The target was a BrxA/BrxB family bacilliredoxin from the Bacteroidota/Chlorobiota group.

Target sequence: MQFGFGIGPDTSWMREELTQFGVEELKTPEDVDRAMKEYKGTMLMAINSVCGCAAGNARPGLGIALENSEAKPDHMVTVFAGQDKEATAHARAYFSEYPPSSPAFAYFVDGEIKAMIPRHRIEGRTSEDVANDLKMVFEAFGKEKEQK

Starting nanobody (VHH), numbered sequentially along the chain: QVQLVESGGGLVQAGGSLRLSCAASGNISKLILVGWYRQTPGSQRELVATILLINGKPAGNTNYVDSVKGRFTISGDNAKNTVYLQMSSLKPEDTAVYYCNLDRLRPSPGEEYEYWGQGTQVTVSS

Here is the predicted structure of the unmutated complex.
Amino acid sequence: MQFGFGIGPDTSWMREELTQFGVEELKTPEDVDRAMKEYKGTMLMAINSVCGCAAGNARPGLGIALENSEAKPDHMVTVFAGQDKEATAHARAYFSEYPPSSPAFAYFVDGEIKAMIPRHRIEGRTSEDVANDLKMVFEAFGKEKEQK
Amino acid sequence: QVQLVESGGGLVQAGGSLRLSCAASGNISKLILVGWYRQTPGSQRELVATILLINGKPAGNTNYVDSVKGRFTISGDNAKNTVYLQMSSLKPEDTAVYYCNLDRLRPSPGEEYEYWGQGTQVTVSS
Repeated sequence: MQFGFGIGPDTSWMREELTQFGVEELKTPEDVDRAMKEYKGTMLMAINSVCGCAAGNARPGLGIALENSEAKPDHMVTVFAGQDKEATAHARAYFSEYPPSSPAFAYFVDGEIKAMIPRHRIEGRTSEDVANDLKMVFEAFGKEKEQK
Repeated sequence: QVQLVESGGGLVQAGGSLRLSCAASGNISKLILVGWYRQTPGSQRELVATILLINGKPAGNTNYVDSVKGRFTISGDNAKNTVYLQMSSLKPEDTAVYYCNLDRLRPSPGEEYEYWGQGTQVTVSS
């Protein structure tokens, strides 16, 4: 029971809940730079967290949105707040005008942030509510990438 | 700051209609997500419908909870800074306090993210 004093709990299942959807983990600043600079089109970044609202709402909400939306992002990536700290801080530097928030979703078109779904829209809501928000963002900005 | 004022609630017989209005005072430019929620005593607020707006204009599809699909329509009027919920074919289970919520998805420095109205009562008699 006292296994791992000074060692955090195993978070692998929290990562797998996203990677099962094809979400790519960005574990280093270099991973973040590659995604931000090279992934063209639409990109969703999930800011993952160990908290209960990430487990109950954010990660399941993404699953529901992907199952029910025709306008999926071209790329899906994640940084794990509190676990992959350097990667998370590096990603946040790309959209520093937004207050830090986790769990959260950031949505980009051609490297430019278009929307942030922050913690307060995840905590105290349902996974279906989160999915609706994501679906609306996917659909609104999926068409924008086809505009000049 | 933004203030939200709901109106249009009241008592209506089952099968009837009501139109709720949520008027926003203040700057609602940029990307906002506006929703109607409802709450009965002893329960959490439940999502009813949402609409995504860019500078007051619809930017994507609307979304509805399953229990109101085909009966309720959310819409916006950017000239009046107002979002509507047209409720038709009302049922006693639609009885609740209805709240308007506005959330900025791209706040500028110093802006708050989220605003709630004070609610308007809808009562559907059987």

All structures and effects reported here were computed, and remain predictions untested by experiment.

The first candidate, p.Arg106His in CDR3, was predicted to bind more tightly than the starting design. Arg106 had rested against target Tyr98 and Lys114. Histidine kept the Lys114 contact and hydrogen-bonded to Tyr98. A compact polar ring probably suited this site better than a long cation beside a lysine. This candidate became the current lead.

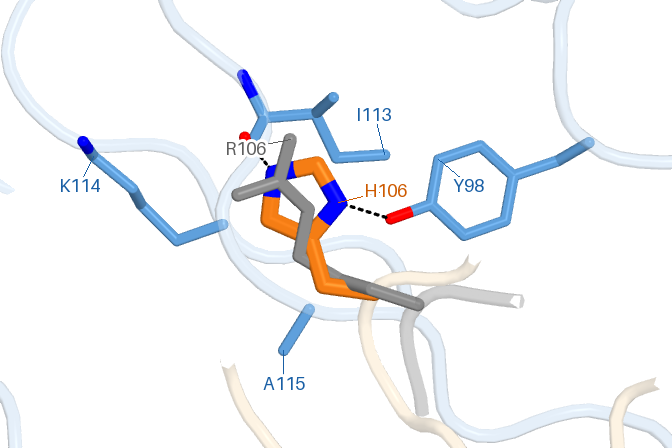
Close-up of p.Arg106His near target Tyr98 and Lys114, with the old side chain gray, the new one orange and target residues blue. Here and below, any dashes link polar atoms that lie close in one sampled model; the discussion ignores those that don't recur across predictions.

For p.Leu33Gly + p.Asp103Tyr + p.Tyr113Phe, predicted affinity was much lower. In the lead, CDR1 Leu33 touched target Met136. In CDR3, Asp103 hydrogen-bonded to target His120 and formed a salt bridge with Arg121, while Tyr113 lay against target Pro99, Pro118 and His120. The candidate could not be placed reliably on the target. It had lost a hydrophobic side chain, a charge and a hydroxyl together, so no single substitution could be blamed.

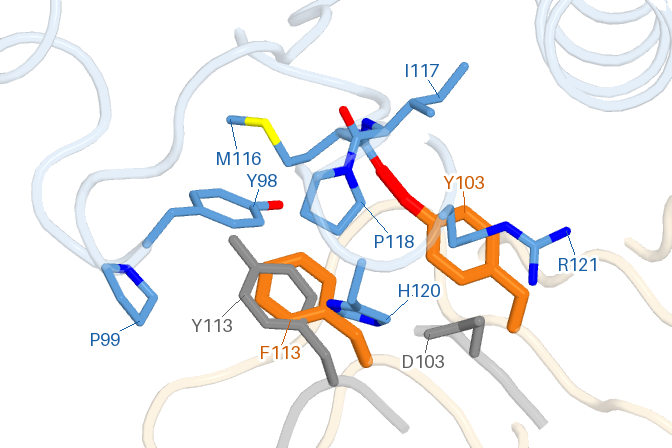
The p.Asp103Tyr and p.Tyr113Phe sites with target Pro99, Pro118, His120 and Arg121.

The CDR3 substitution p.Leu105Lys was predicted to destabilize the complex severely. Leu105 had contacted Ala115 on a target strand and made a main-chain hydrogen bond with the adjacent Met116. No dependable binding mode emerged with lysine. Its backbone could in principle make the same bond, so the likelier cause was a charge in a nonpolar site.

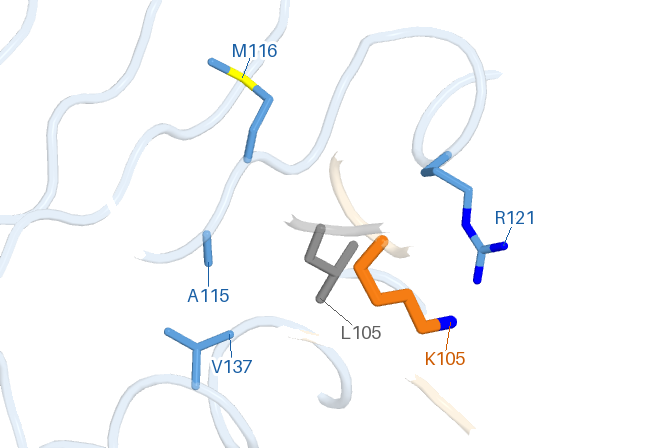
Position of p.Leu105Lys beside target Ala115, Met116 and Val137.

With p.Asp103Thr, the modelled interface deteriorated. The orientation of the binder became uncertain, so any new contacts were unknown. Threonine is neutral and cannot reproduce the aspartate's salt bridge with target Arg121, which suggested that the negative charge mattered.

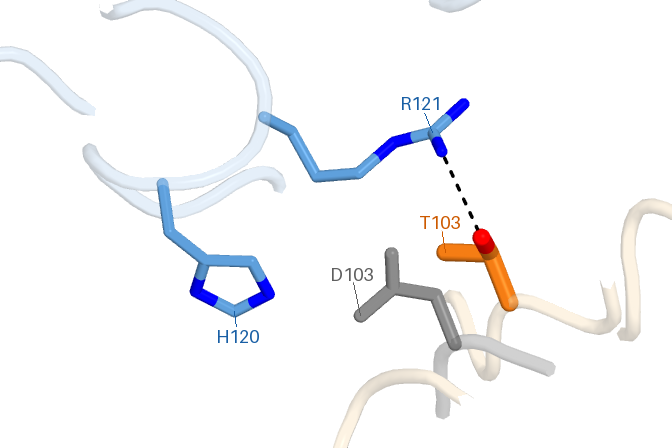
View of p.Asp103Thr with target His120 and Arg121.

The combination p.Leu31Val + p.Ile54Arg + p.Glu114Thr was predicted to bind much more tightly. CDR2 Ile54 had only grazed target Ala140, whereas arginine lay along Phe141 and formed a salt bridge with Glu144 on the same helix. Binder Leu52 gained contacts with target Val137 and Ala140, and binder Ala59 also met Ala140. The other two substitutions reduced contact: CDR1 Val31 only brushed target Ala115 and Phe141, where leucine had been well seated, and CDR3 Thr114 gave up the glutamate's contact with target His120. Closer engagement of the helix by CDR2 was a plausible explanation, although this candidate could not separate the three effects. All three were carried forward in the new lead.

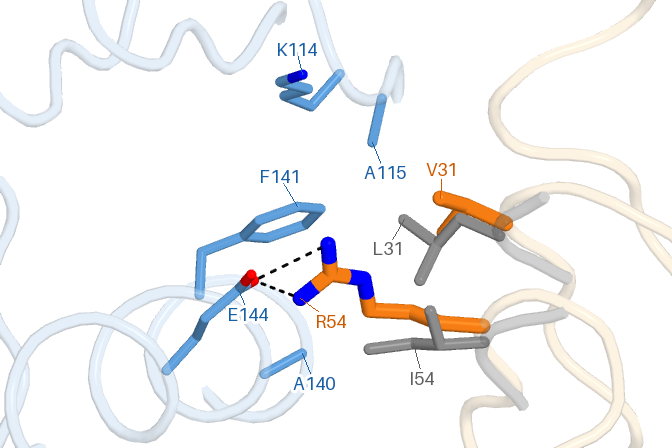
The p.Leu31Val and p.Ile54Arg sites with target Ala115, Ala140, Phe141 and Glu144.

Predicted affinity fell sharply with p.Leu52Glu. In the current lead, this CDR2 leucine covered Met136, Val137 and Ala140, a hydrophobic patch on the target helix. The glutamate candidate had no well-defined placement, probably because burying a carboxylate there would cost its hydration without supplying a partner.

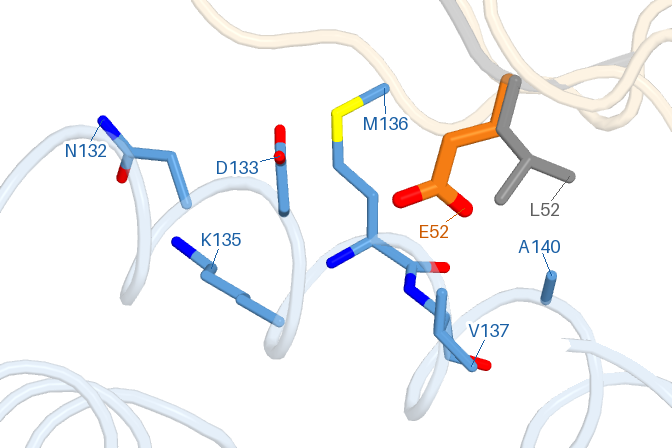
Overlay of p.Leu52Glu on the lead's pose, with target Met136, Val137 and Ala140.

The candidate p.Leu105Asn was predicted to bind far more weakly. Leu105 now had a backbone hydrogen bond to target Tyr98 in addition to its contacts with Ala115 and Met116. Asparagine, similar in size but polar, yielded no trustworthy complex. Together with the lysine result, this implied that the site needed hydrophobic character, and that being uncharged was not enough.

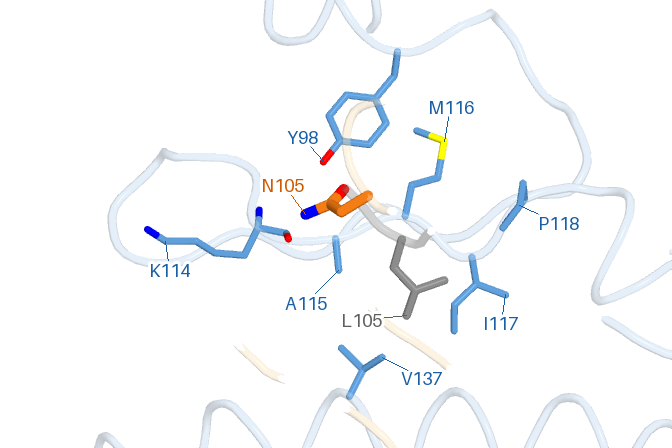
Overlay of p.Leu105Asn on the lead's pose, with target Tyr98, Ala115 and Met116.

The reversion p.His106Arg was predicted to destabilize the complex. His106 had hydrogen-bonded to target Tyr98 and to the backbone of Lys114. Arginine still lay against both residues, but exchanged those bonds for one to the backbone of target Ile113. Histidine was thus preferred in two sequence backgrounds, possibly because of its bond to Tyr98.

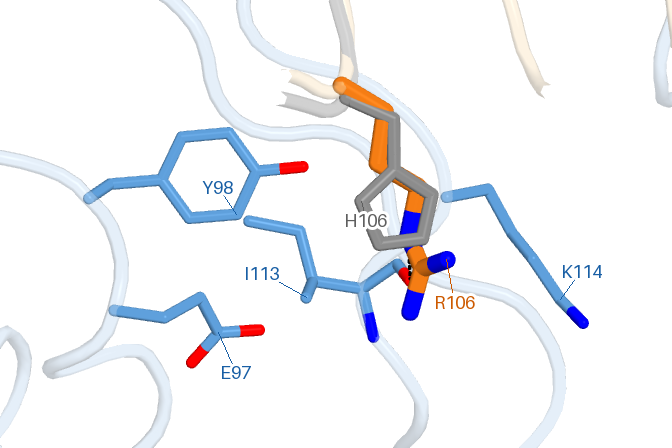
Close-up of p.His106Arg with target Tyr98, Ile113 and Lys114.

The modelled interface deteriorated markedly with p.Tyr113His. Tyr113 had rested on target Pro99 and His120. Histidine kept the Pro99 contact but left His120, hydrogen-bonding instead to the backbone of target Glu97 and Tyr98, and the whole binder shifted. Binder Leu47, Thr50 and Asn61 made new contacts with target Arg125, Arg121 and Met136, respectively, while binder Leu33 left Met136 and both Leu52 and Ala59 left target Ala140. The larger tyrosine ring appeared to help maintain the original orientation, and the new polar contacts did not make up for its loss.

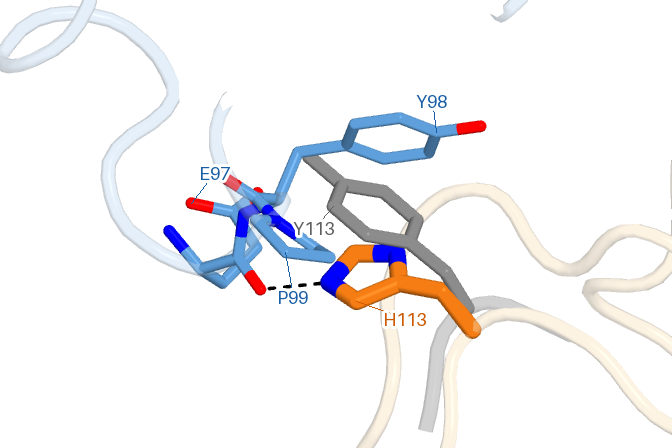
View of p.Tyr113His with target Glu97, Tyr98 and Pro99, the earlier binder overlaid on the new pose.

For p.His106Trp, predicted affinity was far below that of the current lead, and the model settled on no reliable arrangement. Tryptophan is also an aromatic hydrogen-bond donor, but it is bulkier and positions its donor differently. It probably could not reproduce the histidine's fit against target Tyr98 and Lys114.

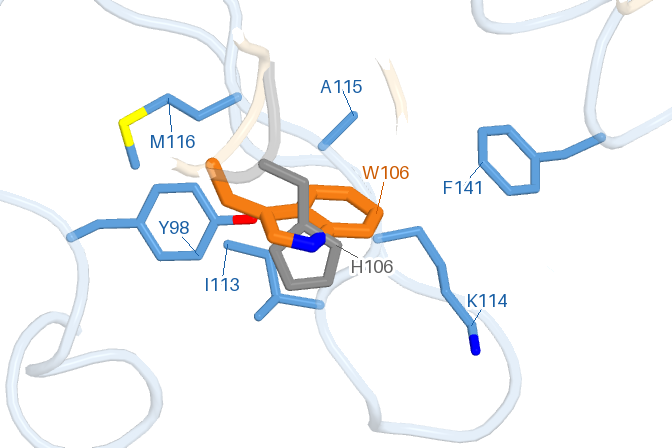
Overlay of p.His106Trp on the lead's pose, with target Tyr98, Lys114 and Ala115.

The substitution p.Leu52Lys was predicted to weaken binding greatly. Like glutamate, lysine in place of the leucine over target Met136, Val137 and Ala140 left the binding mode unresolved. Since charges of both signs fared poorly, the patch most likely required a nonpolar partner.

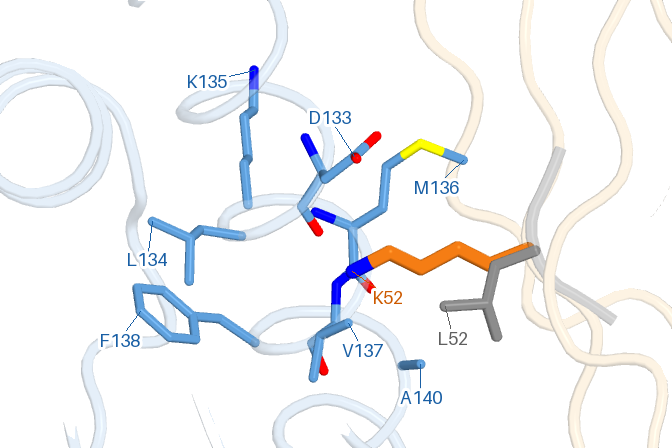
Overlay of p.Leu52Lys on the lead's pose, with target Met136, Val137 and Ala140.

The candidate p.Arg54Ser + p.Asp103Asn + p.Leu105Ile was predicted to destabilize the complex strongly, and could not be positioned with any certainty. It removed the charges behind two salt bridges, from binder Arg54 to target Glu144 and from binder Asp103 to target Arg121. It also put a β-branched residue at the backbone pairing with target Met116. Any of these could have contributed, so isoleucine alone could not be judged.

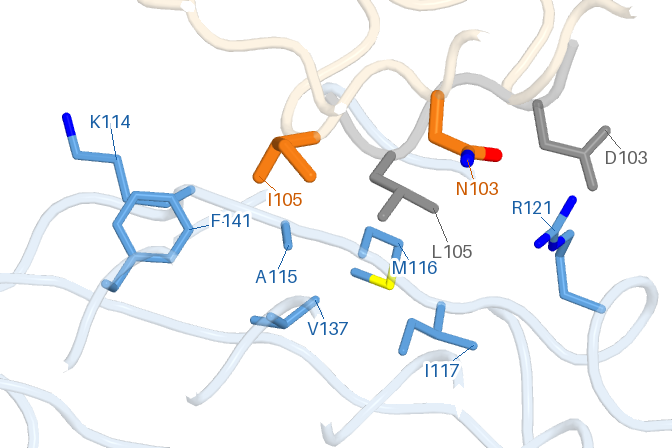
The p.Asp103Asn and p.Leu105Ile sites with target Ala115, Met116 and Arg121.

Predicted affinity was lower with p.Arg54Tyr. Tyrosine preserved the contact with target Phe141 and reached Glu144, but a neutral hydrogen bond replaced the salt bridge. This single substitution supported a contribution from arginine in the earlier triple substitution, probably through its charge.

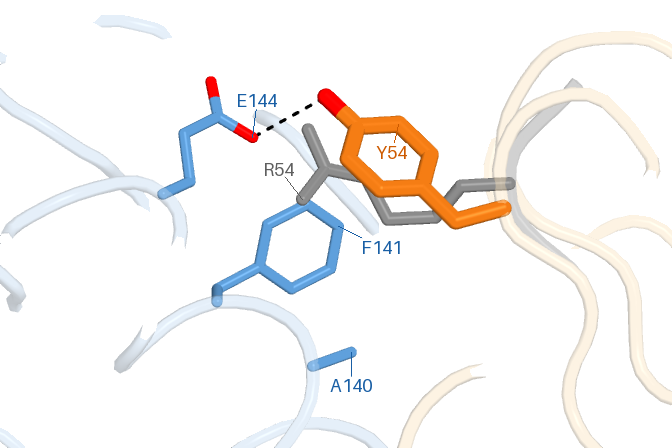
Close-up of p.Arg54Tyr with target Ala140, Phe141 and Glu144.

With p.Thr114Tyr, the candidate was predicted to bind much more weakly. Thr114 had no persistent contact with the target, and the tyrosine candidate gave no credible complex, so the contacts did not explain the result. Crowding near target His120, or a change in CDR3 shape, was possible.

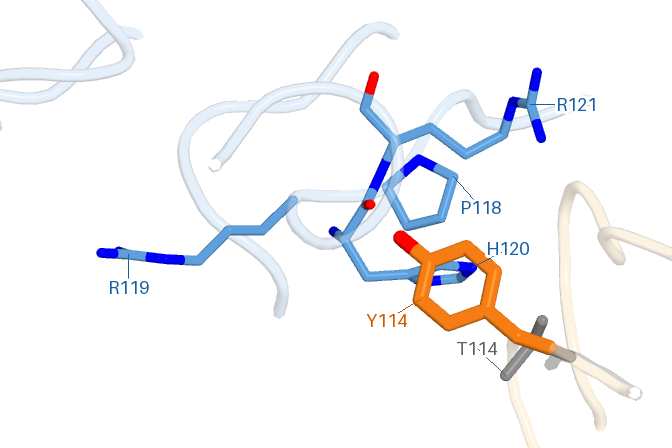
Overlay of p.Thr114Tyr on the lead's pose, with target Pro118, His120 and Arg121.

The modelled interface deteriorated substantially with p.Ala59Val in CDR2. Both alanine and valine touched target Ala140. With valine, however, binder Leu52 lost its contacts with target Val137 and Ala140, and framework Asn61 lost its contact with target Glu139. The extra bulk apparently held the loop away from the helix, at the expense of its neighbors.

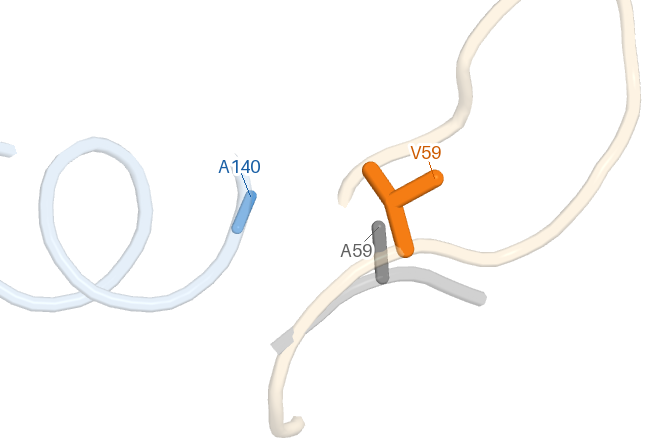
Position of p.Ala59Val opposite target Ala140.

The CDR1 substitution p.Ile32Ala was predicted to stabilize the complex. Neither side chain made lasting contact with the target, but the adjacent binder Val31 now sat against target Ala115. The effect was presumably indirect, with the smaller residue allowing CDR1 to settle closer to the strand. This candidate became the current lead.

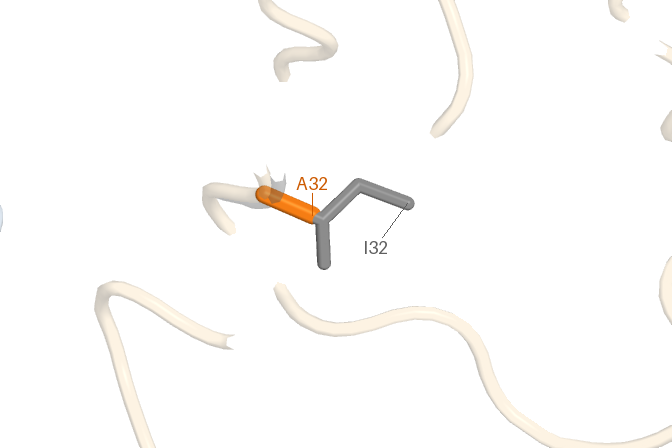
The p.Ile32Ala site, with no target residue close enough to be drawn.

The candidate p.Tyr113Asn had much lower predicted affinity. Asparagine lost the tyrosine's contact with target Pro99 and scarcely reached His120. Binder Thr114 gained a hydrogen bond to target His120, but binder Val31 lost its contact with target Ala115. As with histidine, a smaller polar residue seemed unable to replace a broad ring spanning Pro99 and His120.

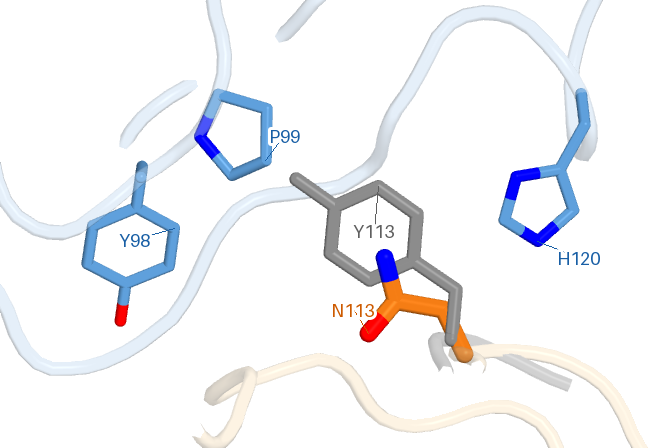
Close-up of p.Tyr113Asn with target Tyr98, Pro99 and His120.

The best design overall carried p.Leu31Val + p.Ile32Ala + p.Ile54Arg + p.Arg106His + p.Glu114Thr. It was predicted to bind much more tightly than the starting nanobody, and its interface was modelled with confidence.

Final sequence: QVQLVESGGGLVQAGGSLRLSCAASGNISKVALVGWYRQTPGSQRELVATILLRNGKPAGNTNYVDSVKGRFTISGDNAKNTVYLQMSSLKPEDTAVYYCNLDRLHPSPGEEYTYWGQGTQVTVSS

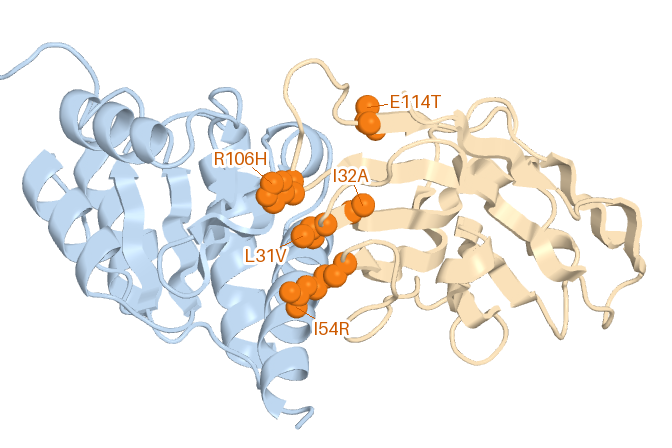
The whole final complex, with the target pale blue, the binder pale orange and side chains that differ from the start as orange spheres.

The predictions favored a binder with hydrophobic side chains on the target's helix and adjacent strand, flanked by complementary charges. On the helix, target Met136, Val137 and Ala140 called for a nonpolar residue such as binder Leu52, supported by Leu33 and Thr50 at Met136 and by a small Ala59 opposite Ala140. On the strand, target Ala115 and Met116 were best served by binder Leu105, with its nonpolar side chain and backbone hydrogen bond, and by Val31 at Ala115. Target Glu144 favored a long cation, binder Arg54, and target Arg121 an acid, binder Asp103. Target Tyr98 and Lys114 suited the compact ring of binder His106, while target Pro99 and His120 suited the broader ring of Tyr113.

The predictions disfavored charge at binder position 52, charged or polar residues at 105, and neutral replacements for either salt bridge. They also argued against smaller polar residues at 113, arginine or tryptophan at 106, and added bulk at 59 or 114. At position 32, which did not steadily touch the target, the smaller alanine was preferred to isoleucine.